Scientist: The surface this antibody Fv covers is a patch of helices, strands and loops on an HTH arsR-type domain-containing protein from Thermococcaceae.

The target sequence is: MEELKEIMKSHILGNPVRLGIMIFLLPRRKAPFSQIQKVLDLTPGNLDSHIRVLERNGLVKTYKVIADRPRTVVEITDFGMEEAKRFLSSLKAVIDGLDL

The starting design is: VH: DVQLQESGPSLVKPSQTLSLTCSVTGDSIDRHYWSWIRKFPGNRLEYMGYVNSSGSTHYNPSLKSRISITRDTSKNQYYLDLNSVTTEDTATYYCANLSGDYWGQGTLVTVSA VL: DIVLTQSPATLSVTPGNSVSLSCRASQSVGNNLHWYQQKSHESPRLLIKFAKQRESGIPSRFSGSGSGTDFTLSINSVETEDFGMYFCQQYFSQSTTFGGGTKLEIK

Numbering is sequential along each chain, and heavy or light marks the binder's residues.

Colleague: Every structure and binding outcome here is computed rather than measured. Each design is compared with the reference, the best so far.

Scientist: Heavy N97, in CDR-H3, grazes target R56. What's the likely effect of N97E?

Colleague: Likely a large loss in binding. No reliable placement emerges. Glutamate might seem to suit arginine, but perhaps the longer, charged side chain disturbs the base of the loop.

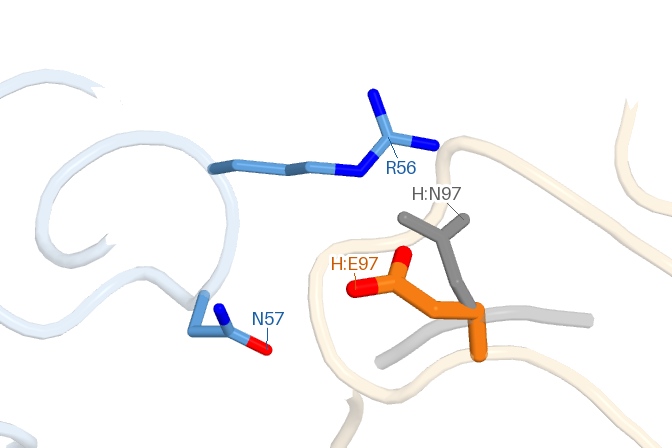
Heavy N97E near target R56 and N57, with the old side chain gray, the new one orange and target residues blue. Here and below, any dashes link polar atoms that lie close in one sampled model; only those that persist from model to model count as bonds in the text.

Scientist: In that loop, heavy L98 rests against target F79, and heavy S99 hydrogen-bonds to the target backbone at R56 and G58. Is L98S+S99R predicted to improve on the reference?

Colleague: No, a large step backward, with the complex left uncertain. Serine probably covers the phenylalanine poorly, and arginine may not fit against the backbone. Either could be responsible.

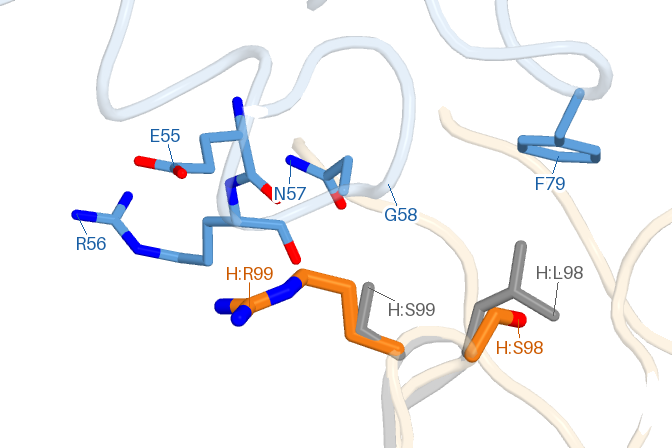
Heavy L98S+S99R laid onto the reference pose, near target R56, G58 and F79.

Scientist: Heavy Y33, in CDR-H1, lies against target I12, F79 and E83. Its backbone hydrogen-bonds to N57, and it also bonds to E83. Which way would Y33W move binding?

Colleague: Sharply downward, in a prediction that yields no dependable pose. Tryptophan is bulkier and lacks the hydroxyl, so I suspect this site needs more than just an aromatic ring.

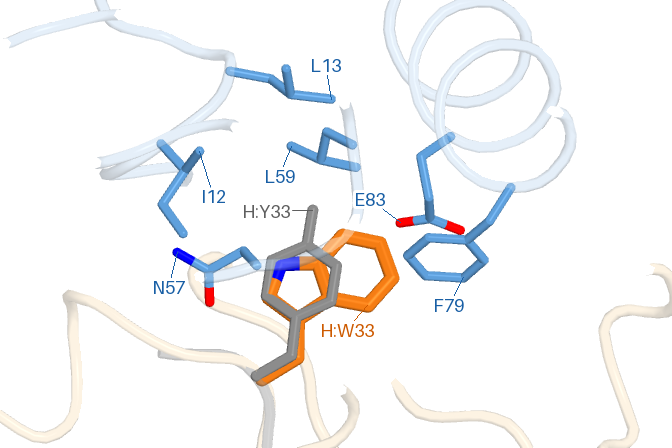
Heavy Y33W laid onto the reference pose, among target I12, N57, F79 and E83.

Scientist: In CDR-H2, heavy Y50 touches target F79 and hydrogen-bonds to E83, while heavy T57 has no steady partner. Say whether Y50A+T57K raises predicted binding.

Colleague: It doesn't; it lowers it greatly, and the docking is unresolved. Losing both ring and hydroxyl is a plausible cause, though the lysine may contribute.

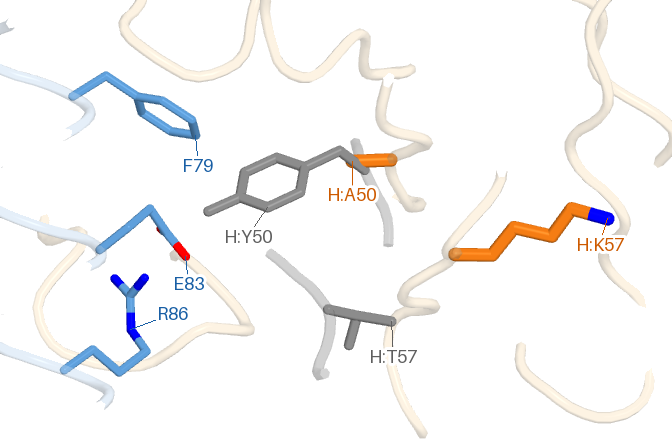
Heavy Y50A+T57K with target F79, E83 and R86.

Scientist: Light N32, in CDR-L1, hydrogen-bonds to target D78. What's the likely effect of N32D?

Colleague: Likely a loss in binding, with no trustworthy geometry. Aspartate keeps the size but gives up the amide's donor group, and its negative charge probably repels D78.

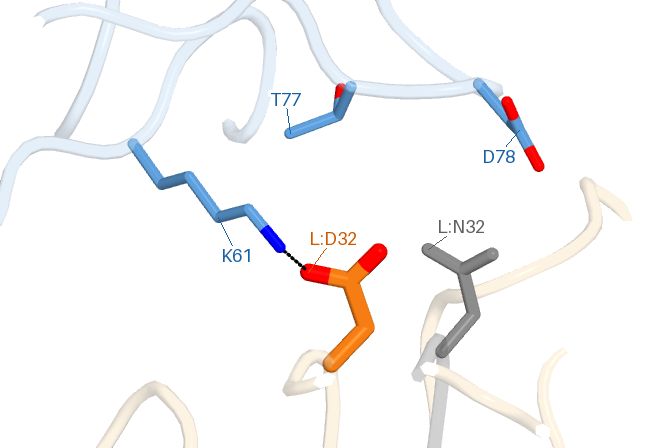
Light N32D beside target K61, T77 and D78.

Scientist: Back to heavy Y33, amid target I12, N57, F79 and E83. Is Y33H a predicted improvement?

Colleague: No, a long step backward, without a settled arrangement. The smaller, more polar ring may neither fill the hydrophobic space nor reach E83.

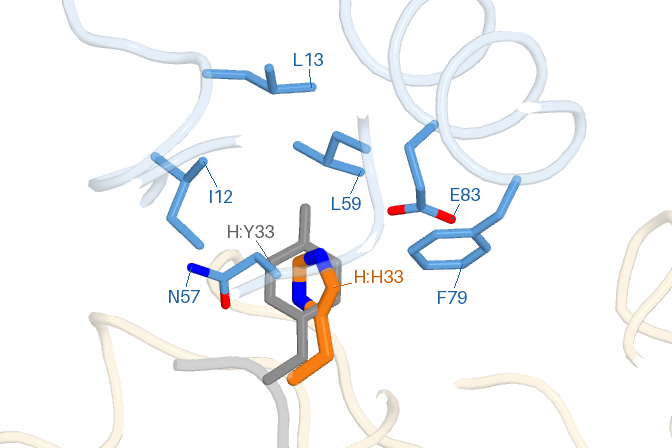
Heavy Y33H among target I12, N57, F79 and E83.

Scientist: Heavy S54, in CDR-H2, sits against target E6, K9 and S10, and heavy L98 against F79. In what direction, if any, would S54G+L98W move binding?

Colleague: Upward, by prediction, so this becomes the reference. Heavy G54 only skims those residues, and heavy W98 keeps the F79 contact. Heavy Y50 now leans on target E83, and heavy N52 gains a hydrogen bond to it. Glycine may ease a tight approach, and tryptophan may cover F79 better, but their effects can't be separated.

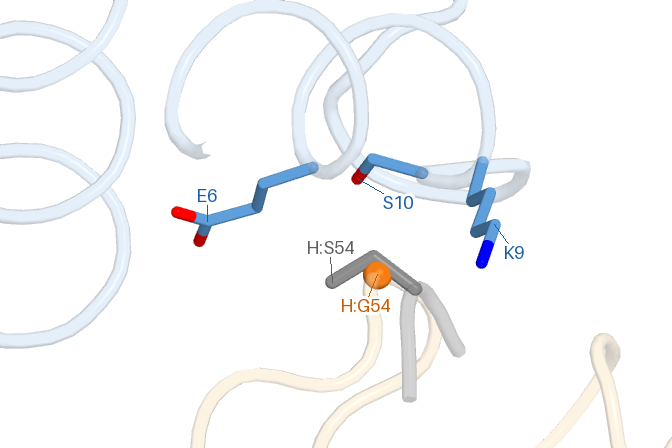
Heavy S54G beside target E6, K9 and S10.

Scientist: Heavy R31, in CDR-H1, hydrogen-bonds through its backbone to target N57. Say whether R31N raises predicted binding.

Colleague: It does, and it is carried forward. Asparagine keeps that bond and adds one to target H11, while heavy S53 gains one to the H11 backbone. A short, neutral amide seems to suit this target loop better than a long cation.

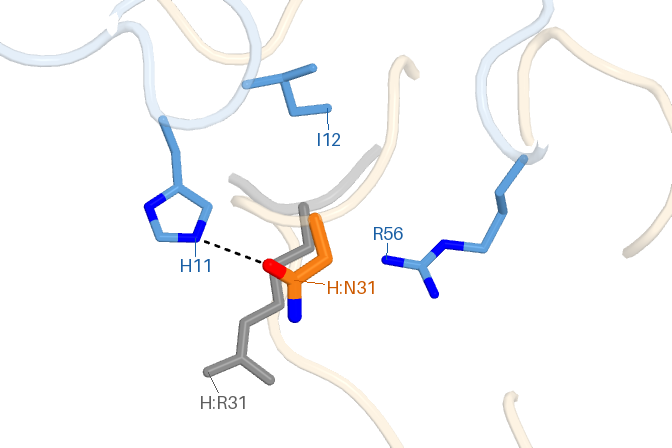
Heavy R31N near target H11, I12 and R56.

Scientist: Heavy Y33 now nestles against target I12, L59, F79 and E83, keeping its backbone bond to N57. What's the likely effect of Y33K?

Colleague: Likely a large loss in binding, with no credible pose. Lysine could pair with E83, but its neighbours would be largely hydrophobic. Together with the tryptophan and histidine results, this suggests that tyrosine's particular shape matters.

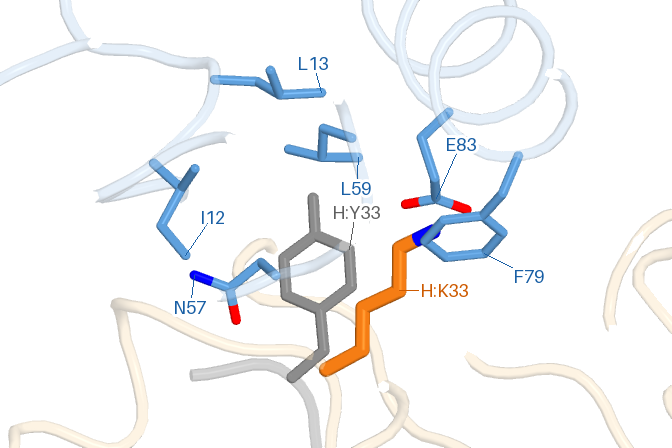
Heavy Y33K laid onto the reference pose, among target I12, L59, F79 and E83.

Scientist: Heavy G54 lightly brushes target E6, K9 and S10. Is G54R predicted to beat the reference?

Colleague: No, it falls far behind, and its placement is uncertain. Despite the possible attraction to E6, there is probably too little room, or the loop needs glycine's flexibility.

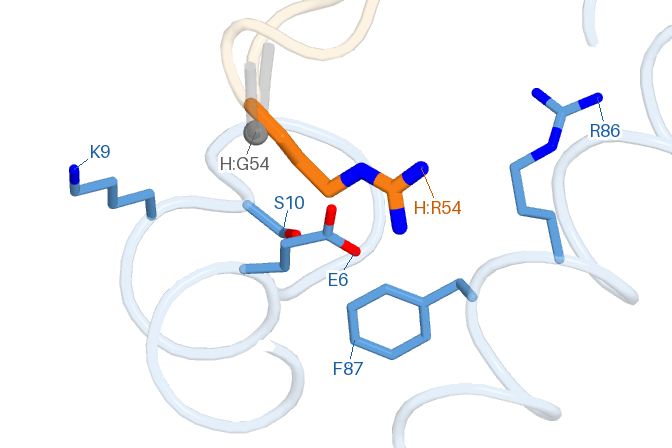
Heavy G54R near target E6, K9, S10 and R86.

Scientist: Take that glycine again, along with heavy S99, bonded to the target backbone at R56 and G58, and light F92, which lies against target D78 from CDR-L3. Which way would heavy G54L + heavy S99D + light F92L move binding?

Colleague: Steeply downward in the prediction, with no clear docking. Leucine at heavy 54 may crowd the target, and aspartate cannot donate a hydrogen bond as serine's hydroxyl does. No single substitution can be blamed, though.

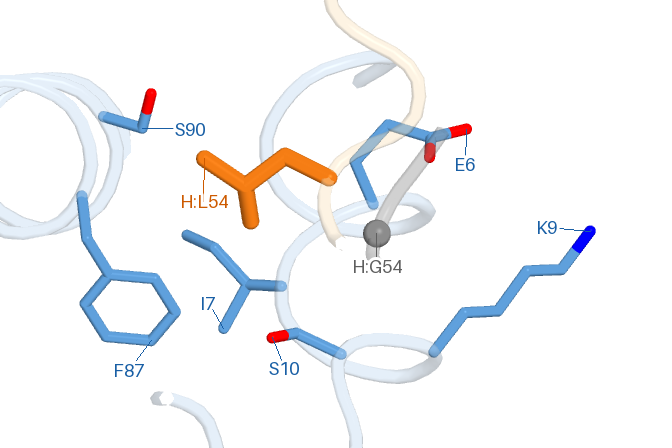
Heavy G54L near target E6, K9 and S10.

Scientist: Heavy Y50 contacts target F79 and now hydrogen-bonds to E83 and R86. Heavy S53 touches target I12 and bonds to the H11 and I12 backbone. Light F50, in CDR-L2, covers target K61 and T77. Say whether heavy Y50M + heavy S53V + light F50L raises predicted binding.

Colleague: It doesn't; it lowers it a great deal, leaving the complex poorly defined. These side chains remain or become hydrophobic but offer no hydroxyls or flat rings. Any of those losses could matter.

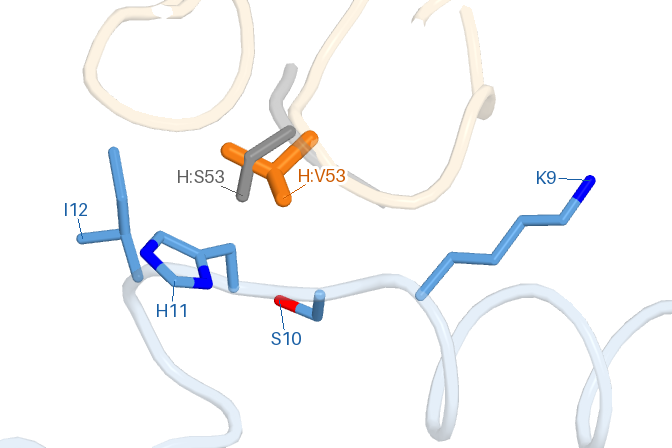
Heavy S53V laid onto the reference pose, beside target S10, H11 and I12.

Scientist: Heavy S56, in CDR-H2, hydrogen-bonds to target E6. What's the likely effect of S56G?

Colleague: Likely no real change in binding, so the reference keeps serine. Glycine loses the bond and only grazes target E6 and R86. Perhaps water readily replaces that bond.

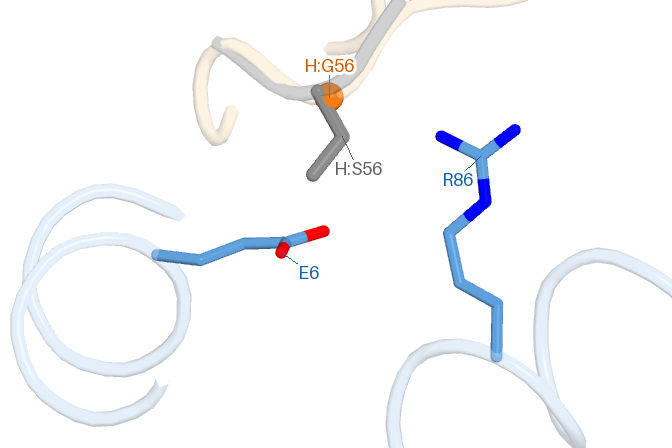
Heavy S56G near target E6 and R86.

Scientist: Light N31, in CDR-L1, hydrogen-bonds to target K61. Is N31W a predicted improvement?

Colleague: Yes, an improvement, and the new reference. Tryptophan spreads across target K61, E75 and T77, and light Q53 gains a hydrogen bond to the target's T62 backbone. The broad ring probably benefits from covering the nonpolar portions of those side chains.

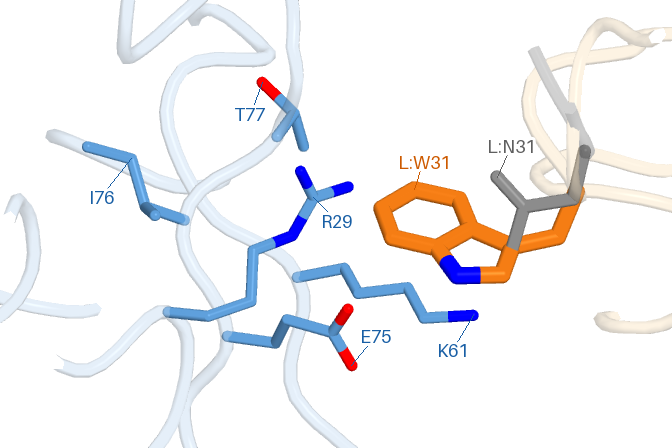
Light N31W beside target K61, E75 and T77.

Scientist: With light W31 lying across those residues, in what direction would W31D move binding?

Colleague: No direction; predicted binding stays about level, and tryptophan is retained. Aspartate forms a salt bridge with target K61, which apparently makes up for the lost coverage. So a ring isn't the only option here.

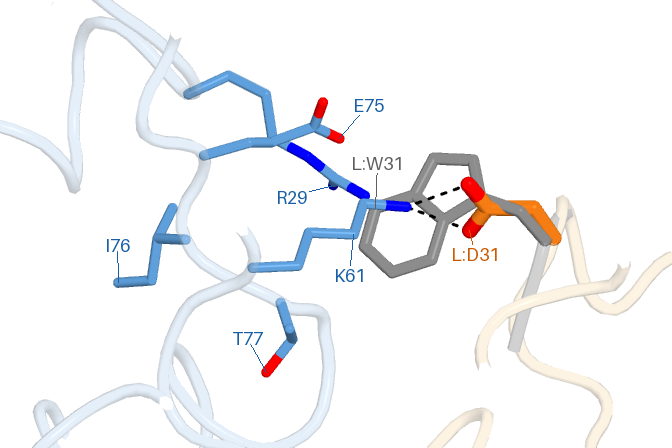
Light W31D beside target K61, E75 and T77.

Scientist: Light S93, in CDR-L3, just reaches target E82. Say whether S93G raises predicted binding.

Colleague: It doesn't; binding is essentially flat, and serine stays. Glycine has only glancing contact with target D78, F79 and E82, suggesting that the hydroxyl contributes little.

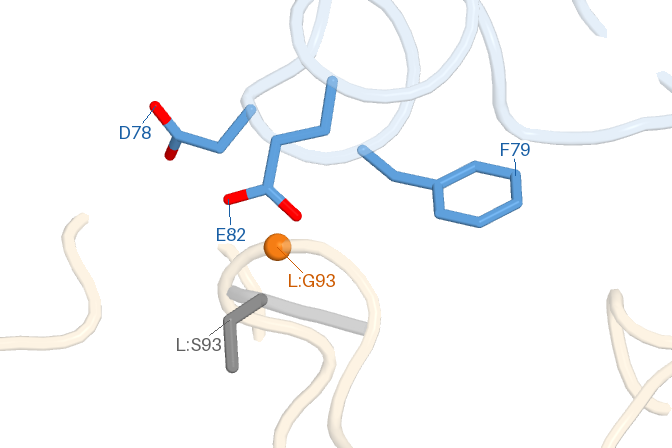
Light S93G near target D78, F79 and E82.

Scientist: Heavy H32, in CDR-H1, rests against target R56, heavy S56 bonds to target E6, and light F92 lies against target D78. What's the likely effect of heavy H32Y + heavy S56G + light F92K?

Colleague: Likely a gain in binding, and all three enter the reference. Heavy Y32 keeps the R56 contact, heavy G56 skims E6 and R86, and light K92 adds a salt bridge while still lying against D78. Heavy Y33 regains its hydrogen bond to E83, while heavy Y50 loses its bond to R86. Since S56G alone was neutral earlier, the charge pair, tyrosine's larger face against arginine, or both probably explain the gain.

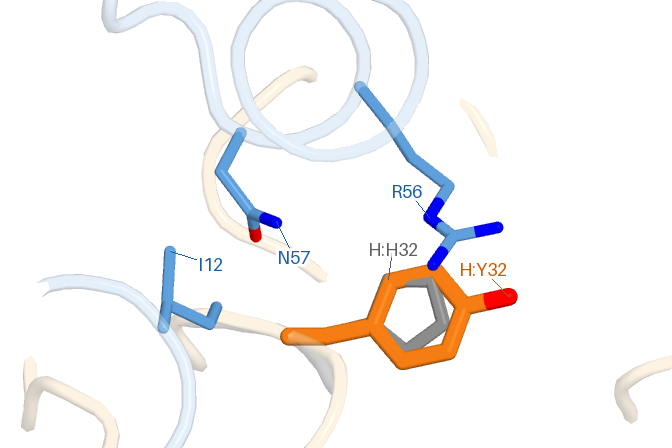
Heavy H32Y near target I12, R56 and N57.

Scientist: Heavy T57 now hydrogen-bonds through its backbone to target R86. Is T57V predicted to improve on the reference?

Colleague: No, it's roughly equal, so threonine stays. Valine has a similar shape and keeps the bond, as one would expect of a backbone contact.

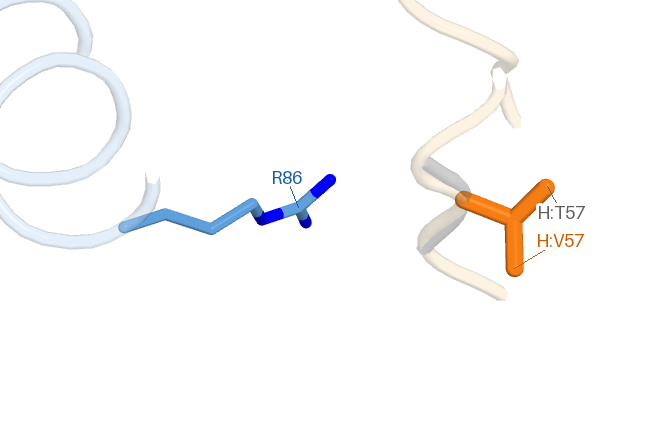
Heavy T57V beside target R86.

Scientist: Which design is best overall?

Colleague: The one carrying heavy R31N+H32Y+S54G+S56G+L98W and light N31W+F92K. It is predicted to bind far better than the start, with a confidently modelled interface.

Its sequence is: VH: DVQLQESGPSLVKPSQTLSLTCSVTGDSIDNYYWSWIRKFPGNRLEYMGYVNSGGGTHYNPSLKSRISITRDTSKNQYYLDLNSVTTEDTATYYCANWSGDYWGQGTLVTVSA VL: DIVLTQSPATLSVTPGNSVSLSCRASQSVGWNLHWYQQKSHESPRLLIKFAKQRESGIPSRFSGSGSGTDFTLSINSVETEDFGMYFCQQYKSQSTTFGGGTKLEIK

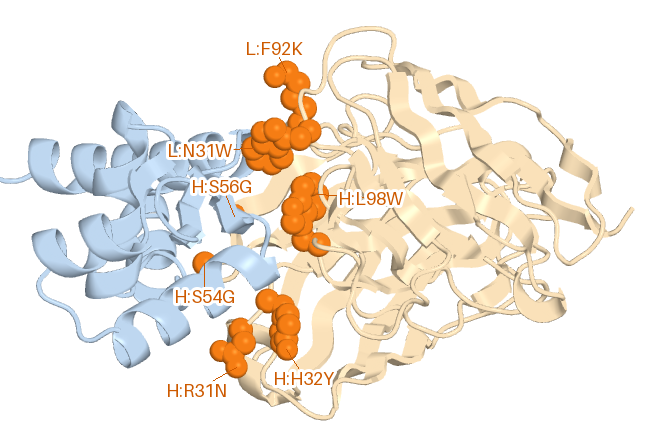
The whole final complex, with the target pale blue, the binder pale orange and side chains that differ from the start as orange spheres.

Scientist: So what does this target want from a binder?

Colleague: The predictions favor aromatic side chains around target F79, with hydrogen-bonding partners for E83. That means tyrosine at heavy 33 above all, with heavy Y50 and W98 alongside, supported by heavy N52 and light Q94. They favor short polar residues against the target's loops and backbone: asparagine at heavy 31 and serine at heavy 53 and 99. Heavy 54 appears to need a very small residue.

Target K61 accepts either tryptophan or aspartate at light 31, with light F50 nearby. The best design also sets heavy Y32 against target R56 and light K92 against D78. Support for those two, and for heavy 50, 53, 98 and 99, comes from contacts and combined substitutions, so it is less direct. Heavy 56, heavy 57 and light 93 tolerate the modest changes tried.

The predictions argue against replacing heavy Y33, adding bulk at heavy 54, or placing an acid at heavy 97 or at light 32, next to target D78. An opposite charge nearby on the target doesn't by itself make a charged substitution favorable.